# Varying a minibinder against a BLUF domain protein

Let's begin with a leucine. It sits on a helix of our target, a BLUF domain-containing protein from Actinomycetes, and it is a greasy side chain with charged neighbours, a glutamate one turn away and an arginine one turn the other way. Across it lies a 68-residue minibinder. Every structure and outcome you will meet is a computed prediction, untested by experiment.

Here is the target: MTTAAPDHASTGTFRLMYRSRDRIPADRRKVELGELFLTARSKNKKRHITGALLLSEDFFVQTLEGEETIVQTLFEQIERDPRHDSVTVLESGMVDDRVFARWAMAKVSADGEPDIPLIAHTDGIAPAASRGTTPEQESVLQAMRDAARG

And here is the starting binder: SGFFQPNLTDEELREDMAEEERLYEEAQRQAREGKLTPEETRRARAYYEDFYEFYRAVMQARERERRQ

Predicted starting complex, target first:
């Protein structure tokens, strides 16, 4: 036990970042991404999970933020999903505050162009004009972009 | 749960689509009342259209699979 048992108010947010290899067939990609985003929007809202997902040609990189037990339980489920494999935790641990107050998505194509601008929030889909990134968000997003190249 | 989770049922998807339609109607009302910038208005439309396209693709694919 490296820390005391969680108490009220002293519990920060648990953040977990992983990379995995994309196993979605190209001819089913739009449908399977639709299934995944529609499901994540609905279920993450109910469980107060926030984060970001970066898609590349070969890899997924995802950051999850939320209550530690909930995020870890979700990650066990994520590890078993057949739409990816080679799931590797890049970072995990308690942080002081969420950097993603809402669920966010950015897709990075091979040439760096955005592909899917859809952003799912814990409060639904809202106008994107209020979604500029903070320095803290950009730091995490940059780590995710770097991991997507590996 | 995160991204790789069991899919929603048809009923759950329809309920979510109906909610997104209500949210978009509210954004349109706010735009008519001058409460959104032109950029916010365009982004709200783009958001709704992307959500609807995923929804449509998913429901159509599910329907094709039921006919096989």
């Amino acid at each position: 036990m490296t820390t005391a048992a969680p108490d009220h108010a002293s519990t920060g947010t648990f953040r977990l970042m992983y990379r995995s290899r994309d196993r979605i067939p190209a001819d089913r990609r739009k449908v399977e991404l639709g299934e995944l985003f529609l499901t994540a929007r609905s279920k993450n809202k109910k469980r107060h999970i926030t984060g970001a997902l970066l898609l590349s040609e070969d890899f997924f990189v995802q950051t999850l933020e939320g209550e530690e037990t909930i995020v870890q339980t979700l990650f066990e489920q994520i590890e078993r999903d057949p739409r990816h494999d080679s799931v590797t935790v890049l970072e995990s641990g308690m942080v002081d505050d969420r950097v993603f107050a809402r669920w966010a998505m950015a897709k990075v194509s091979a040439d760096g162009e955005p592909d899917i601008p859809l952003i799912a929030h814990t409060d639904g889909i809202a106008p994107a004009a209020s979604r500029g990134t903070t320095p803290e968000q950009e730091s995490v997003l940059q780590a995710m972009r770097d991991a997507a190249r590996g | 749960s995160g991204f790789f989770q069991p899919n929603l049922t048809d009923e759950e998807l329809r309920e979510d689509m109906a909610e997104e339609e209500r949210l978009y109607e509210e954004a349109q009302r706010q735009a008519r009342e001058g409460k959104l910038t032109p950029e916010e208005t365009r982004r709200a439309r783009a958001y709704y259209e992307d959500f609807y396209e995923f929804y449509r693709a998913v429901m159509q694919a599910r329907e094709r699979e039921r006919r096989q």

Our leucine is the target's L38. The binder approaches it with L13 from its first helix and F51, F54 and V58 from its second, while its N-terminal loop stretches toward the target's N44 and H84. At each step we mutate the best binder so far, which I call the reference, and compare the two.

## Step 1: S1Q+G2S

Applied to this binder, S1Q+G2S is predicted to be neutral for binding. At the tip of the loop, both original residues make backbone hydrogen bonds to the target's N44. Their replacements only graze the target's T73 and R80. The pose shifts and binder D50 gains a salt bridge to target K107, which may compensate. We keep the starting design.

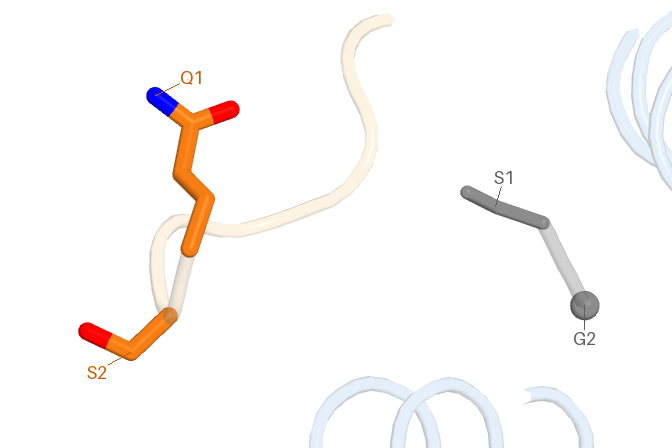
S1Q+G2S, with the old binder laid onto the new pose and no target residue near enough to draw; close-ups show old side chains in gray, new ones in orange and target residues in blue. The close-ups each come from a single predicted structure, whose polar contacts are dashed; the text goes by what most predictions agree on, which may be fewer bonds.

## Step 2: A44F+V58H

A44F+V58H is expected to impair binding severely. Both sit in the second helix, where A44 has no steady target contact and V58 rests against the target's G34, E35 and L38. The variant cannot be placed with confidence. Histidine may be too bulky and polar for that spot, but we cannot separate the two mutations.

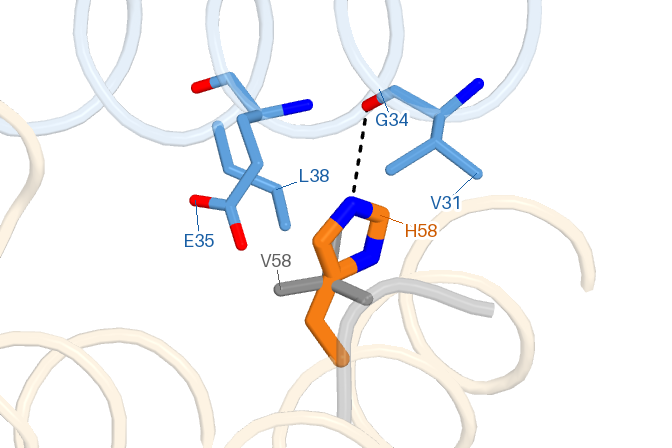
V58H beside target residues V31, G34, E35 and L38.

## Step 3: G2L+V58E

With G2L+V58E, the binder is expected to bind the target far less readily. In the reference, G2 hydrogen-bonds through its backbone to target N44, and V58 lies on the target helix. Now no reliable pose emerges. A glutamate beside the target's E35 could be repelled, although the loop mutation may also contribute.

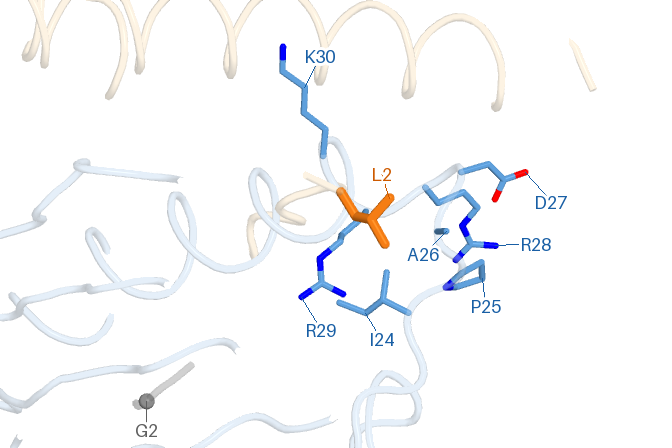
G2L, laid onto the earlier pose, with target residues I24 through K30.

## Step 4: L13I+V58E

L13I+V58E is predicted to be highly detrimental to binding. Both original side chains touch the target's L38, and again we get no trustworthy complex. V58E is common to this step and the previous one, making it the likelier cause, though it has not been isolated.

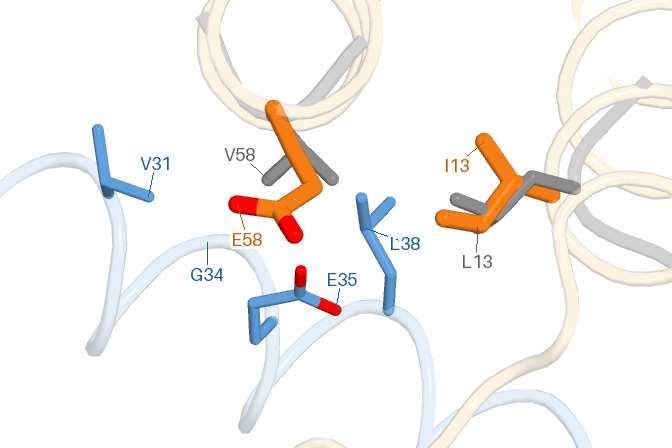
L13I+V58E, laid onto the earlier pose, with target residues V31, G34, E35 and L38.

## Step 5: E26I+F54D

E26I+F54D is predicted to improve binding. In the first helix, E26 has no steady partner, whereas isoleucine reaches the target's I125. In the second, aspartate gives up the phenylalanine's contact with target I116, stays against G34 and L38, and forms a salt bridge with K107.

The pose shifts too: binder D50 also pairs with target K107, while binder E20 loses its bridge to target R41. Either the hydrophobic contact or the charge pairing could explain the gain. We carry both mutations forward as the new reference.

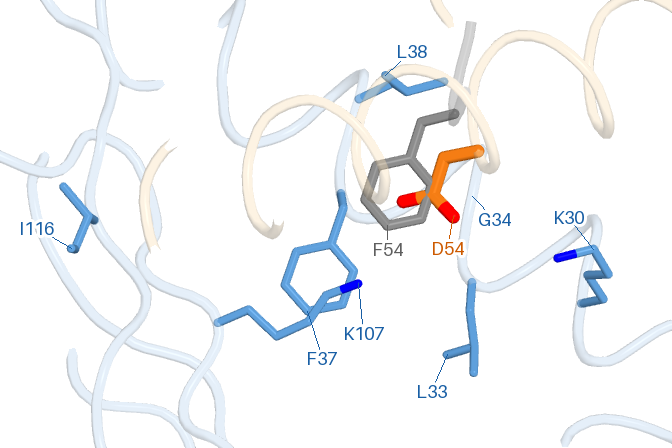
F54D among target residues including K30, G34, L38, K107 and I116.

## Step 6: N7P

Given N7P, the binder is predicted to bind about as before. The loop asparagine leans on the target's E35, while proline just brushes E35 and T39, and binder F3 loses a backbone hydrogen bond to target D81. The loop seems to tolerate a stiffer residue here. The reference stays.

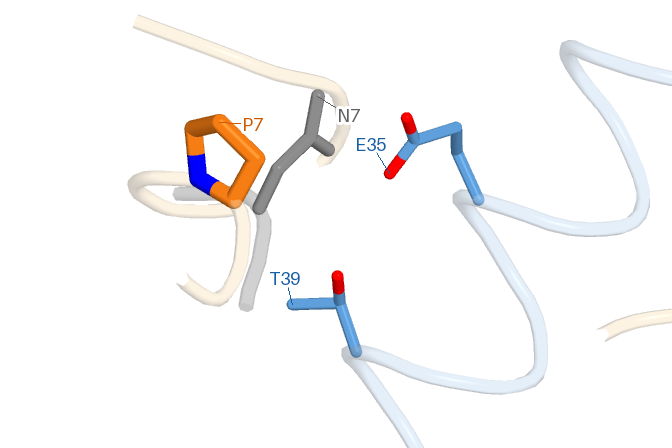
N7P near target residues E35 and T39.

## Step 7: Q5N+Y47L

Applied to this reference, Q5N+Y47L is predicted to be very damaging to binding. Loop residue Q5 hydrogen-bonds to the target's N44 and R47, and Y47, in the second helix, lies against the target's R41 and D115 through L118. The variant has no dependable pose. Both replacements are smaller and may fall short of their partners, but we cannot say which matters more.

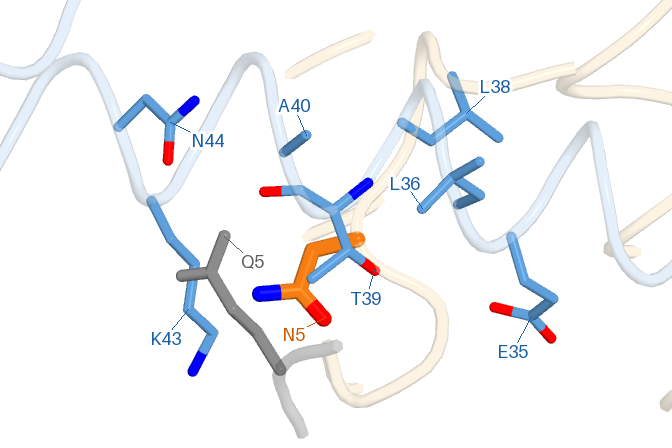
Q5N, laid onto the earlier pose, with target residues including T39, K43 and N44.

## Step 8: E40R+E53Y

E40R+E53Y is expected to impair binding. These second-helix glutamates form salt bridges with the target's R131 and K30, respectively. The new arginine lies against target P127 instead, while the tyrosine still touches K30 and hydrogen-bonds to it. Removing negative charge opposite basic residues is a plausible cost, and we keep neither mutation.

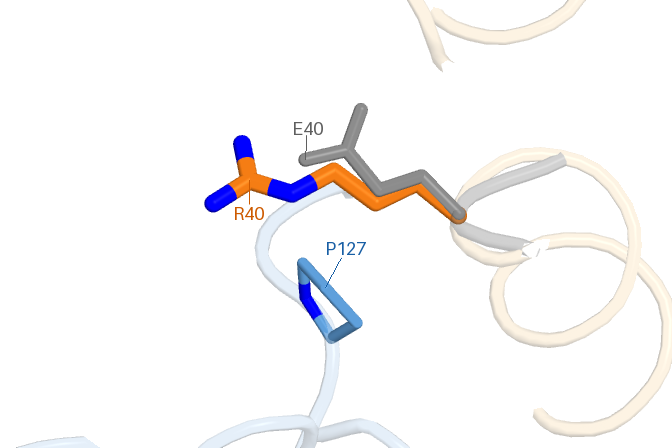
E40R with target residue P127, the old binder laid onto the new pose.

## Step 9: E20R+R43K

With E20R+R43K, the binder is modelled as binding less readily. Position 20, in the first helix, only skims target L118 either way. In the second helix, R43 hydrogen-bonds to the backbone of target P114 and touches I116, while lysine merely grazes S130. Losing arginine's broad hydrogen-bonding group may matter, as may the charge reversal at 20.

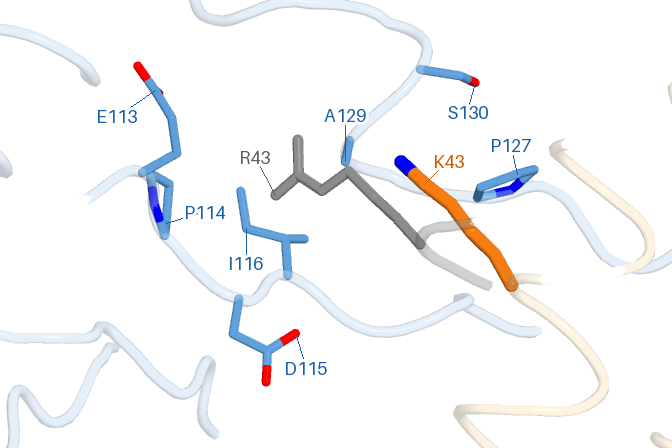
R43K with target residues including P114, I116 and S130.

## Step 10: V58N

V58N is predicted to be strongly detrimental to binding. Here we see position 58 changed alone. Valine fits against the target's G34, E35 and L38; asparagine retains only E35, and the binder's loop contacts rearrange. Because asparagine is close to valine in size, I infer that this spot needs a nonpolar side chain. That also fits the histidine and glutamate variants.

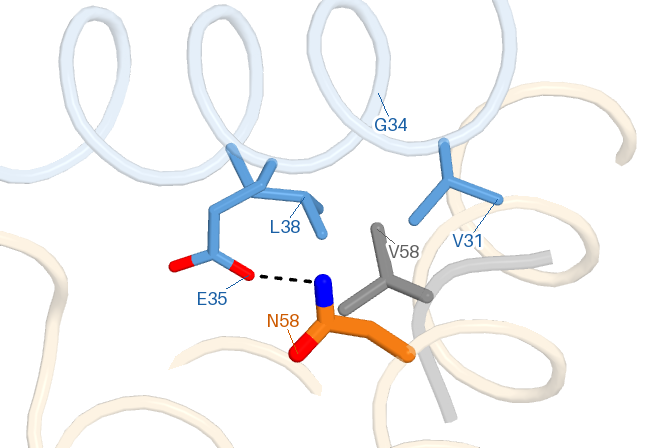
V58N facing target residues V31, G34, E35 and L38.

## Step 11: D16I

D16I is predicted to weaken binding. From the first helix, aspartate hydrogen-bonds to the target's S42. Isoleucine touches both S42 and L38, but its side chain offers the serine hydroxyl no partner. The added packing apparently does not repay the loss of a polar, charged residue.

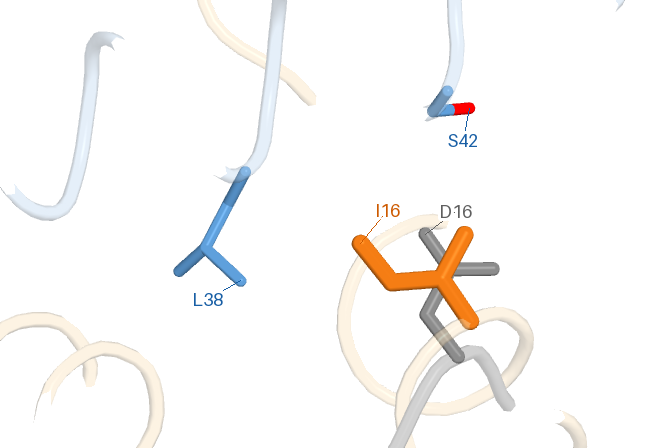
D16I next to target residues L38 and S42.

## Step 12: L13K+Y48F

Carrying L13K+Y48F, the binder is expected to bind less readily. Lysine preserves the leucine's contact with target L38 and adds a salt bridge to E35, but binder R62 loses its own bridge to that glutamate, and binder E40 lets go of target R131. In the second helix, Y48F removes only a faint contact with target L118. The lysine may simply displace an existing partner, though the pair leaves that uncertain.

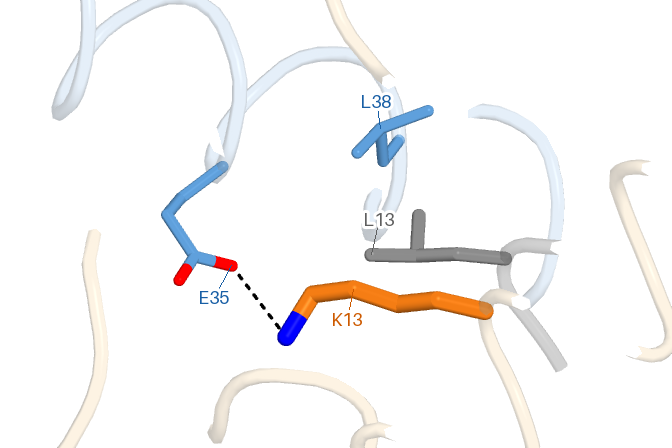
L13K beside target residues E35 and L38.

## Step 13: K35R+E53D

K35R+E53D is predicted to be neutral for binding. Position 35, in the loop between the binder's helices, has no steady target contact with either side chain. At 53, the shorter aspartate hardly reaches target K30, so that salt bridge seems dispensable here. Our reference is still the one from step 5.

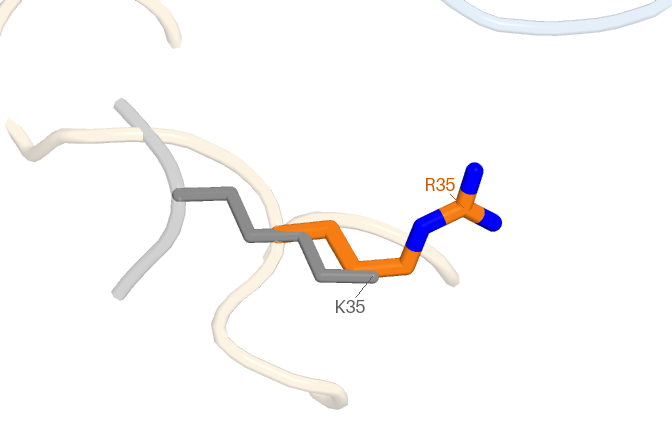
K35R, with no target residue near enough to draw.

## Step 14: F4G

F4G is predicted to improve binding. The loop phenylalanine sits against the target's L36, I78 and H84. Glycine gives up that packing but keeps the backbone hydrogen bond to target D81. Meanwhile, binder S1 gains hydrogen bonds to the target's N44 and Q62 and a contact with I78, and binder F3 lies against the residues F4 has left. A small, flexible residue may let the whole loop settle better. F4G joins the reference.

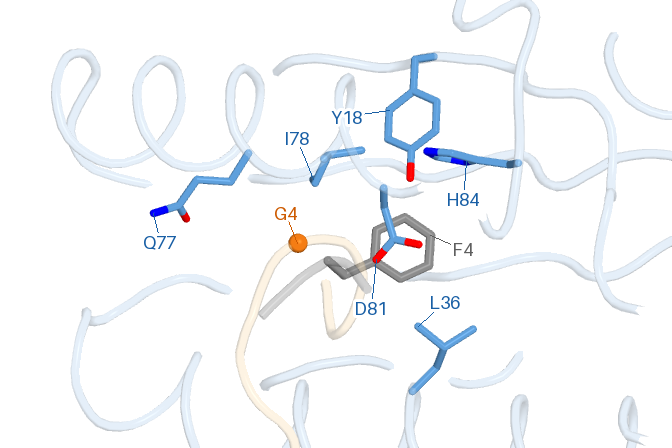
F4G with target residues Y18, L36, Q77, I78, D81 and H84.

## Step 15: F3K+E53D

With F3K+E53D, the binder is predicted to bind much as before. F3 nestles among target residues including L36, F60 and I78, whereas lysine only brushes Q77 and R80, and binder S1 loses its new contacts. In return, position 53 goes from grazing target K30 to a salt bridge with it, and binder L8 gains a backbone hydrogen bond to target T39. The contacts don't fully explain why this comes out even. We keep the reference.

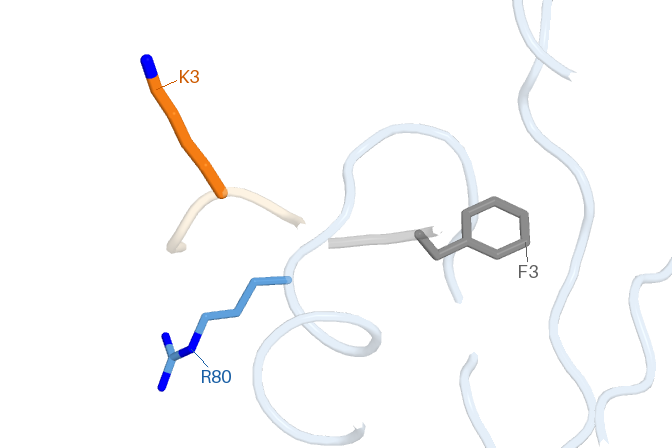
F3K with target residue R80, the old binder laid onto the new pose.

## Step 16: Y48L

Applied to this binder, Y48L is predicted to be neutral for binding. Neither side chain makes steady contact with the target, and leucine suits a helix, so there is presumably little to gain or lose. The tyrosine stays.

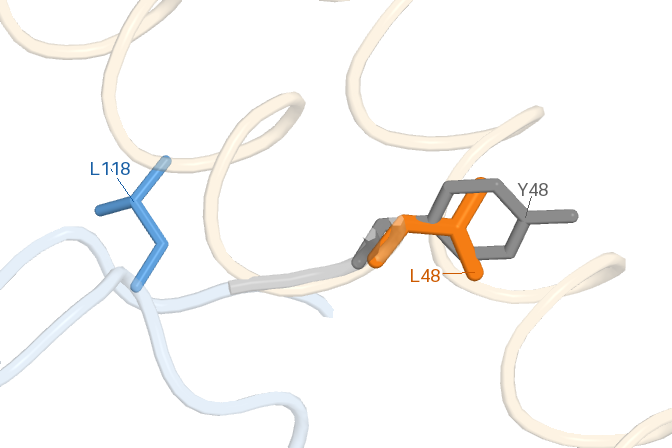
Y48L with target residue L118.

## Step 17: F51K

F51K is expected to make no real difference to binding. Phenylalanine touches the target's L38 and R41. Lysine retains L38, perhaps through the hydrocarbon part of its chain. Binder D16 also loses its hydrogen bond to target S42, which warns us against blaming D16I's result on that bond alone. The reference is unchanged.

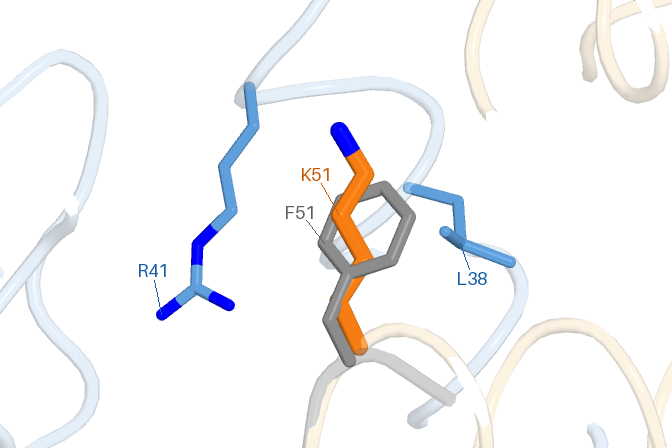
F51K beside target residues L38 and R41.

## The design with F4G+E26I+F54D

The best design in this series carries F4G+E26I+F54D. It ranks far above the start in predicted binding, and its interface is modelled with confidence.

Here is its sequence: SGFGQPNLTDEELREDMAEEERLYEIAQRQAREGKLTPEETRRARAYYEDFYEDYRAVMQARERERRQ

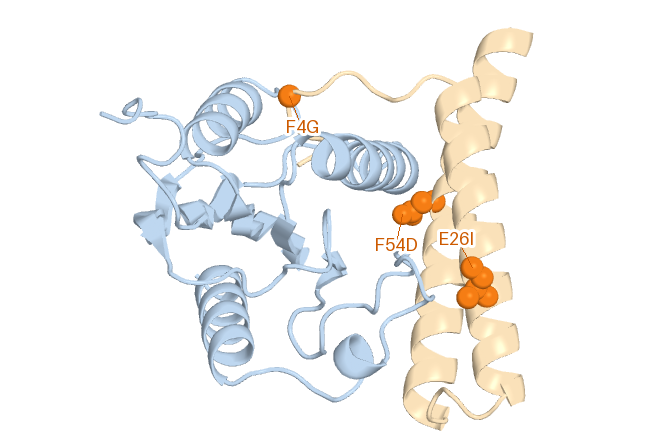
The whole final complex, with the target pale blue, the binder pale orange and the side chains that differ from the start as orange spheres.

So what does this target want? Most clearly, the predictions favor a compact nonpolar side chain, here valine, at binder position 58, against the target's G34, E35 and L38. Binder L13 and F51 also cover that leucine, though 51 tolerates lysine. Nearby, position 16 does better with aspartate than isoleucine.

Around this centre, the favored design matches charges. Binder D50 and D54 meet target K107, D54 also reaches target K30, and binder R62 and E65 pair with target E35 and R28. Remember that D54 arrives together with I26, so they share the credit.

In the binder's loop, the predictions favor glycine over phenylalanine at 4, with S1, F3 and Q5 engaging the target, although the tip tolerates substitution. Binder Q5, E40, R43 and Y47 look worth preserving for their reach and chemistry, on the evidence of paired mutations only, while positions 7, 35 and 48 accept some change. Be wary of reversing the binder's acidic charges, and above all avoid polar or charged residues at position 58.